The target is a PEP-CTERM/exosortase system-associated acyltransferase from Geobacteraceae.

Target sequence: MHTFTDIFHPTDYRMDGIYGLRYKVYCEERGFENPADFPDGIETDEYDKHAVHFATIRNNRIIGTARIILNTGNGFPLEKHATINGDILNSIHRDNIGEISRFAFSKDYRKRLSHKPAPDYQGFAASREAVHSTKAREFESETMIKLYRSIFKECRRKNLTHLIAIMADSLCRLLNRNGITFIPIGPPVNYHGKRTPCICNIERTMLNLKTTHPAIYTQFLS

Starting binder: MEKFEEILKKLIEKEKDEFLKERLKELLEEAKNKDGDSIDNLFTLITAIKELLYYYAFNGDDDDDEIYDLFEEALDILIDRLYKVIEEQ

This is the structural model for those sequences.
């Protein structure tokens, strides 16, 4: 059984799978979007054609997704929904900024609990060393490491220096806990609950990962 | 492990989605198993808790912050227990 992350171009015929997962999560499970606006059972918006899309695949099914919206010259969606400290974004060339959004993971493909033995203690021994050194968050889901790796490799390929996002505090805390540094760039807003506009300096994150999460860092280089 | 079980009970009480509630009930029963402190069972529990934590972090809203905090605490308890069990060997 293999889990991997692949990159879909917006014209890829497989995009309907991503849009279907977004509909299930955003319209049906969480209620962030009105299902009446999407009668075909696919959740899309105007930014999808200007984005790189990530598909996390398990057993030939899309179980997770995210997207990075690239600069179009018409502003990023985050700037329409939140007040942003203009000095922060104005100091960065817009072609080097991407906006990440539309994280969605399927609950229907979650593994049932298993009593099978753990496959490998070597990864754990490395984690023990990290715990003793206060760098203890290195023991991560293989699925999530592969998603992060694909996102950061694509950022390098596209010459992105920064990712921006409007996210729940819990996601921001999860990413920071995993060595992926997002910092606030404006006050919180009420947009499907409390959301905070944030920025990630990709180079700064890689430096942080090298010291705090060296196993994750190594995955990002390969 | 008693603290971890208390957290699962709180999460089960708070969860409105029947699929996720059943998943949490499965984890609670696994934690009560005689082999609950085995290395294999702790890895299984850690993996399952991480998947749920990611679900709420990626798919969630601000109403999920309390739930995220409970999962984060549960994960820390399991990781600490796992390292203690390995050091005792």
């Amino acid at each position: 059984m293999h889990t991997f992350t692949d990159i879909f171009h917006p014209t890829d015929y497989r995009m309907d799978g991503i849009y279907g997962l977004r509909y299930k999560v955003y319209c049906e499970e969480r209620g962030f979007e009105n299902p009446a606006d999407f009668p075909d059972g696919i959740e899309t918006d105007e930014y999808d054609k200007h984005a790189v899309h990530f598909a996390t695949i398990r057993n030939n099914r899309i179980i997770g997704t995210a997207r990075i919206i690239l600069n179009t010259g018409n502003g990023f969606p985050l700037e329409k929904h939140a007040t942003i400290n203009g000095d922060i974004l104005n100091s960065i060339h817009r072609d080097n900024i991407g906006e990440i959004s539309r994280f969605a993971f399927s609950k229907d493909y979650r593994k049932r609990l298993s009593h099978k033995p753990a496959p490998d203690y070597q990864g754990f021994a490395a984690s023990r060393e990290a715990v003793h050194s206060t760098k203890a968050r290195e023991f991560e889901s293989e699925t999530m490491i592969k998603l992060y790796r694909s996102i950061f490799k694509e950022c390098r390929r596209k010459n992105l220096t920064h990712l921006i996002a409007i996210m729940a505090d819990s996601l921001c805390r999860l990413l920071n806990r995993n060595g992926i540094t997002f910092i606030p760039i404006g006050p919180p807003v009420n947009y499907h609950g409390k959301r905070t506009p944030c920025i990630c300096n990709i180079e700064r994150t890689m430096l942080n990962l090298k010291t705090t999460h060296p196993a994750i860092y190594t995955q990002f280089l390969s | 492990m008693e603290k971890f079980e208390e957290i699962l009970k709180k999460l089960i009480e708070k969860e409105k989605d029947e699929f996720l509630k059943e998943r949490l009930k499965e984890l609670l029963e696994e934690a009560k198993n005689k082999d609950g402190d085995s290395i294999d069972n702790l890895f299984t529990l850690i993996t399952a808790i991480k998947e749920l934590l990611y679900y709420y972090a990626f798919n969630g809203d601000d109403d999920d912050d309390e739930i995220y905090d409970l999962f984060e605490e549960a994960l820390d308890i399991l990781i600490d227990r796992l390292y203690k069990v390995i050091e005792e060997q």

Every structure and every effect described here comes from computational prediction, not from measurement.

The first mutant, L20W/I39L, leaves predicted binding essentially unchanged. In the binder's second helix, tryptophan rests against the target's K107 just as leucine does. In the third helix, position 39 trades one aromatic neighbor on the target, Y121, for another, F124. These look like even exchanges, and the starting design stays.

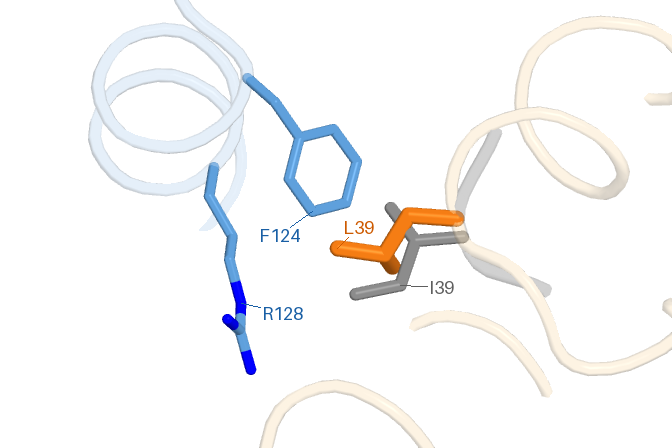
I39L near target F124 and R128, with the old binder overlaid on the new pose, the old side chain gray, the new one orange and target residues blue. The close-ups each come from a single predicted structure, whose polar contacts are dashed; the description keeps to bonds found in a majority of the models.

F43V/Y54H/D61Q/Y68F is predicted to bind better. In helix 3, the smaller V43 keeps target F124 and swaps F139 for Y121. H54 does the tyrosine's job with a smaller ring, hydrogen bonding to target E140 while lying against M144 and L174. Loop residue 61 gives up its salt bridge to target R30, but the binder's D63 forms one instead. In helix 4, F68 loses a hydrogen bond yet still covers target S170, R173 and L174, so the ring may matter more than the hydroxyl. No single substitution can take the credit, and all four are carried forward.

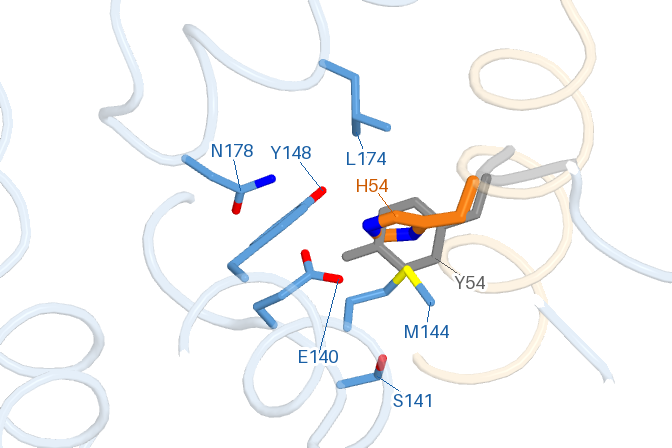
Y54H among target E140, S141, M144, Y148, L174 and N178.

With D63E/I86V, predicted binding holds about level. The longer loop glutamate drops the salt bridge to target R30, while valine near the end of helix 4 keeps target H132 and adds V131. Either the changes offset each other or neither matters much. Neither is kept.

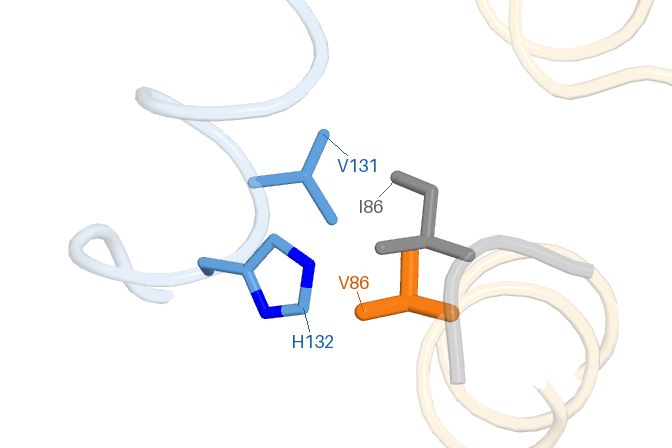
I86V beside target V131 and H132.

T44E is computed to be neutral. This helix 3 residue leaves target Y121 for K116, but despite the opposite charges no salt bridge forms. The best design so far keeps its threonine.

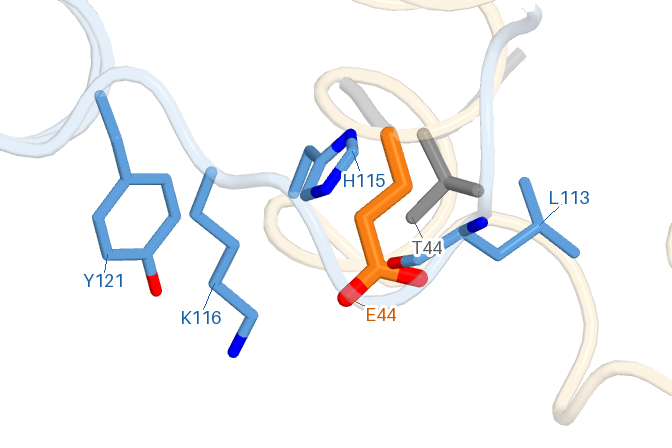
T44E with target L113, H115, K116 and Y121.

Predicted binding is improved by D40E/T44W. Residue 40, also in helix 3, loses a backbone hydrogen bond to target Y121 and finds no lasting replacement. The tryptophan reaches target L113 and P119, nonpolar partners that suit a large ring, and the binder's Y56 and A57 settle against target S170. The added packing may outweigh the salt bridges lost to target K107 and E140. This becomes the best design so far.

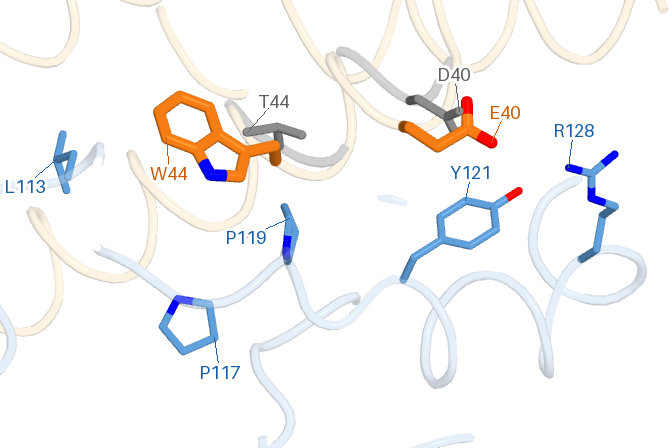
T44W and D40E with target L113, P117, P119, Y121 and R128.

F19D/E30Y/F58L/D62N is predicted to bind worse and is set aside. In helix 2, D19 turns contacts with target K107 and R110 into salt bridges, while Y30 loses a faint touch on S114. Loop residue 62 escapes a like charge, target D169, but forfeits hydrogen bonds to the backbone of D169 and S170. In helix 3, F58 fills a hydrophobic pocket formed by target F103, F105, M144, L171 and L174, and leucine no longer reaches M144 or L174. An underfilled pocket is a plausible cost, though it is not tested alone.

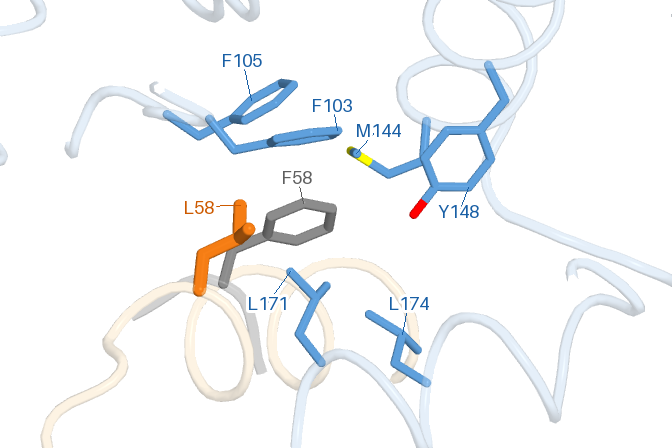
F58L among target F103, F105, M144, Y148, L171 and L174.

F19E/N59D is computed to be unfavorable and is not kept. E19 abandons target K107 and R110 for a salt bridge with K111. At the end of helix 3, D59 replaces a backbone hydrogen bond to target R30 with a salt bridge, but it also puts negative charge beside target E29. The binder shifts, and its Y55 and Y56 lose contacts. Repulsion from E29 may contribute, as may the missing ring at 19.

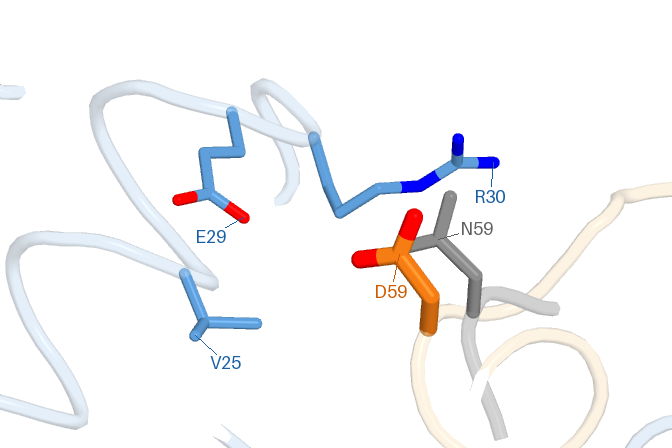
N59D next to target V25, E29 and R30.

For W44E/A48S/K50Q/Y83F, predicted binding is improved. In helix 3, E44 keeps only target P119, and residue 48 stays clear of the target. Q50 retains lysine's hydrogen bond to the backbone of target F139 and adds one to E140. In helix 4, F83 stays on target V131 but loses the tyrosine's hydrogen bonds to the T134 and A136 backbone. The binder repositions, bringing its I46 and I79 against target F139 and its D76 into a salt bridge with R177. The gain may come from this new seating as a whole, and all four substitutions stay.

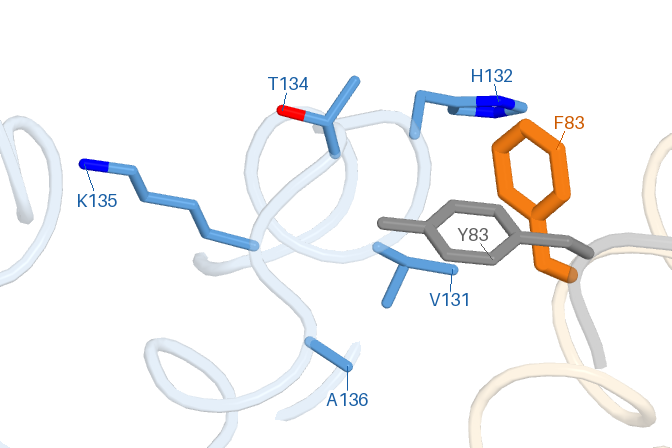
Y83F with target V131, H132, T134, K135 and A136.

N41D is computed to be favorable and joins the best design so far. Neither residue at this helix 3 position makes a stable contact with the target, so direct contacts do not explain the result. Elsewhere, binder Q50 gains a hydrogen bond to the backbone of target S141, Y55 meets S106, and F58 reaches Y148. Longer-range attraction to the target's many basic residues is one possible cause.

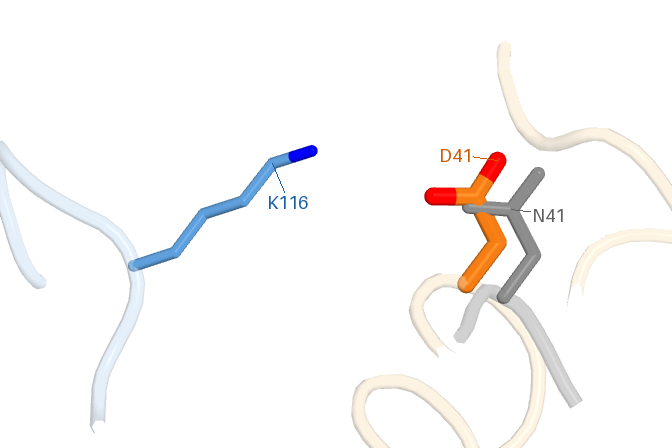
N41D and target K116.

E51Q makes no real difference to predicted binding. The amide keeps this helix 3 position against target Y109 but cannot form the glutamate's salt bridge to R58, which suggests that the charge pair adds little. E51 stays.

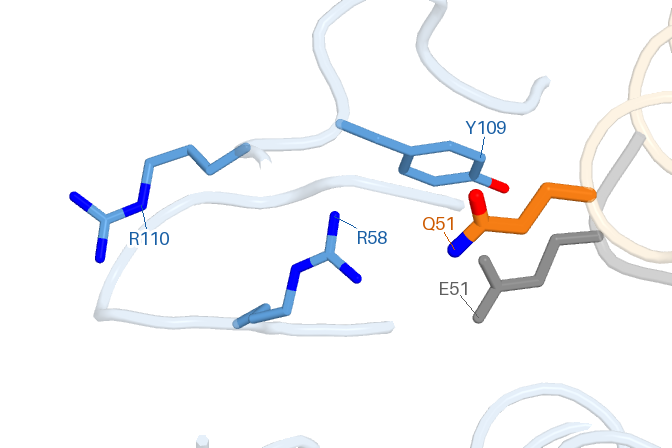
E51Q with target R58, Y109 and R110.

Predicted binding is reduced by H54L/Q61E/D62S/F83W. Leucine still touches target M144 and picks up F105, but it cannot make histidine's hydrogen bonds to Y109 and E140. In the loop, E61 loses its hydrogen bond to target R30, and S62 drops contacts that are already faint. W83 spreads across target S127, V131 and F139, while binder Y55 loses its hydrogen bond to target E29. The thinner hydrogen bond network is a likely cost, and the mutant is dropped.

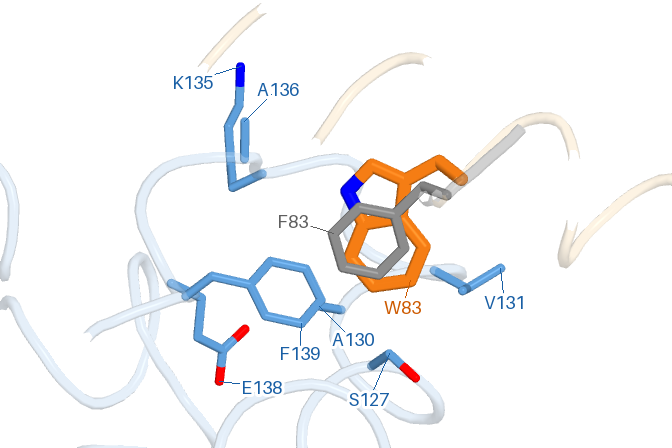
F83W among target S127, A130, V131, K135, A136, E138 and F139.

L53M/E72Q/L82M/F83Y is predicted to bind about as well as the best design so far, which stays in place. M53 in helix 3 keeps target L174. In helix 4, Q72 surrenders salt bridges to target R173 and R177, M82 adds F124 to its contact with F139, and Y83 hydrogen bonds to the E138 backbone. Gains and losses may cancel.

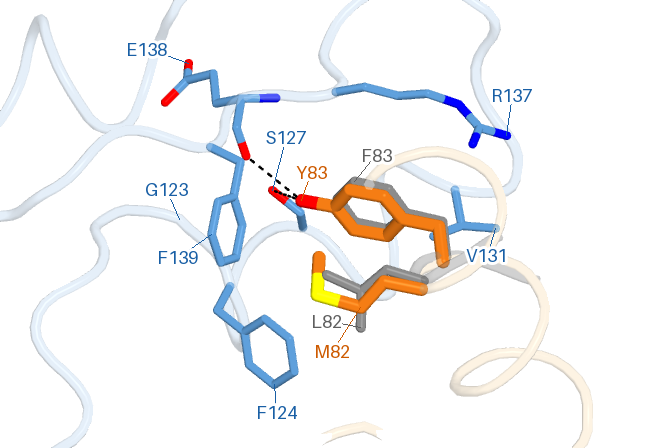
F83Y and L82M with target G123, F124, S127, V131, R137, E138 and F139.

K34W/D63N is predicted to bind worse, so neither loop substitution is kept. The local contacts do not explain this: N63 removes a like charge beside target D169 and hydrogen bonds to D169 and the S170 backbone, while residue 34 has no regular target partner in either form. Binder F58 does lose target Y148, and an exposed tryptophan could be a liability, but the cause is unclear.

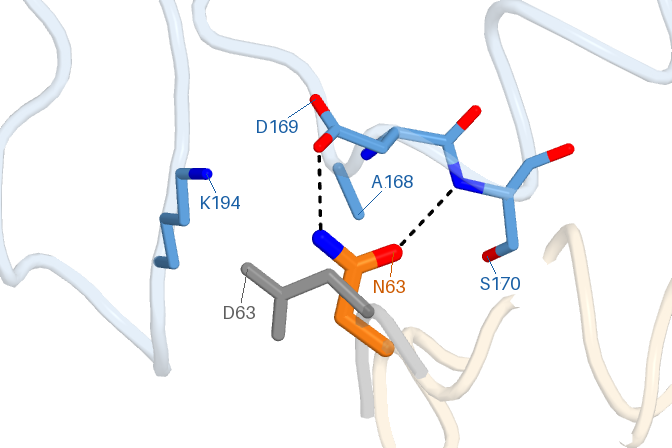
D63N near target A168, D169, S170 and K194.

With H54K/L75V/D76S/F83Y, predicted binding is sharply reduced. K54 forms a salt bridge with target E140 but loses Y109, and binder Q50 and Y55 lose hydrogen bonds too. In helix 4, S76 gives up the salt bridge to target R177, residue 75 only grazes that arginine before and after, and Y83 trades R137 for H132. Since tyrosine at 83 is tolerated in other designs, positions 54 and 76 are the likelier culprits. Nothing is carried forward.

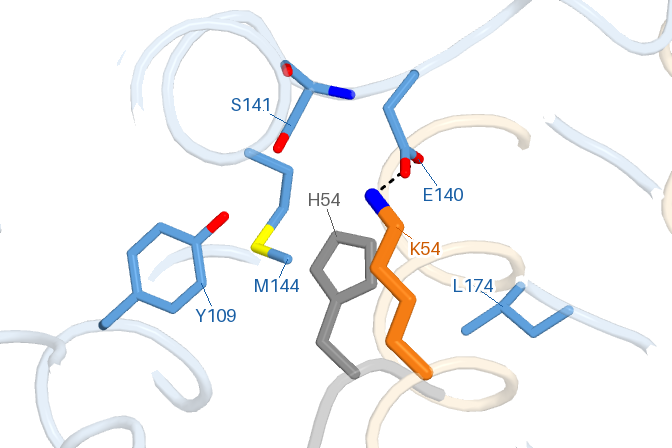
H54K with target Y109, E140, S141, M144 and L174.

F68E is computed to be strongly unfavorable and is discarded. The glutamate gains a salt bridge with target R173 but loses L174, and binder Y55 and F58 shed contacts as well. Both tyrosine and phenylalanine cover that leucine, so the inference is that position 68 needs a ring's nonpolar surface more than a charge.

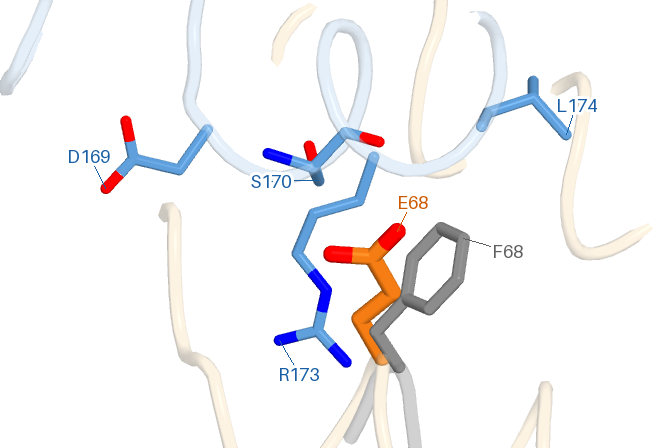
F68E beside target D169, S170, R173 and L174.

The best design overall carries D40E/N41D/F43V/T44E/A48S/K50Q/Y54H/D61Q/Y68F/Y83F. It is predicted to bind far better than the start, with a confidently modelled interface.

Final binder: MEKFEEILKKLIEKEKDEFLKERLKELLEEAKNKDGDSIEDLVELITSIQELLHYYAFNGQDDDDEIFDLFEEALDILIDRLFKVIEEQ

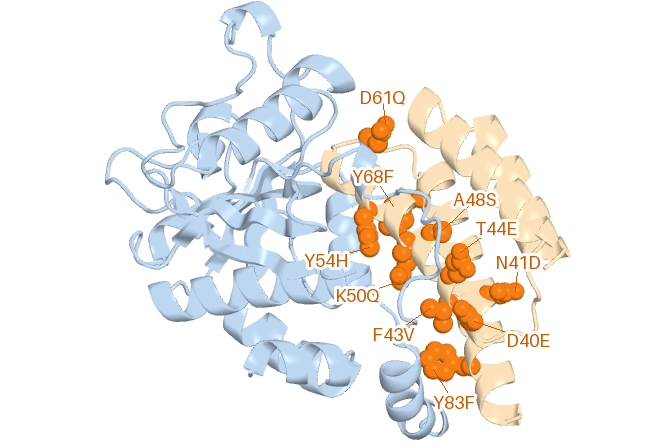
The final complex, with the target pale blue, the binder pale orange and side chains that differ from the start as orange spheres.

The predictions favor a binder that covers this target's hydrophobic patches with helices 3 and 4. Binder F58 fills the pocket of target F103, M144, L147, Y148, L171 and L174, while F68, L53 and A57 close over L174. Nonpolar residues at binder positions 43, 46, 79 and 82 surround target F139.

Beside that core, they favor uncharged hydrogen bonding side chains: binder Q50 and H54 for target E140, Y55 for E29, N59 for the F105 backbone and Q61 for R30. A ring that can hydrogen bond, histidine or tyrosine, appears to suit position 54. Acidic residues fit at the rim, where binder D65, D69, E72, D76 and D80 meet target R173, R177 and R137, and an acid at 41 improves predicted binding without a direct contact.

The clearest thing to avoid is trading the ring at 68 for an acid. Mutants that shrink F58, remove the ring at 19 or 54, or put an acid at 59 are also predicted to bind worse, though each carries other substitutions. On this target, a new salt bridge does not appear to make up for lost nonpolar packing at the core.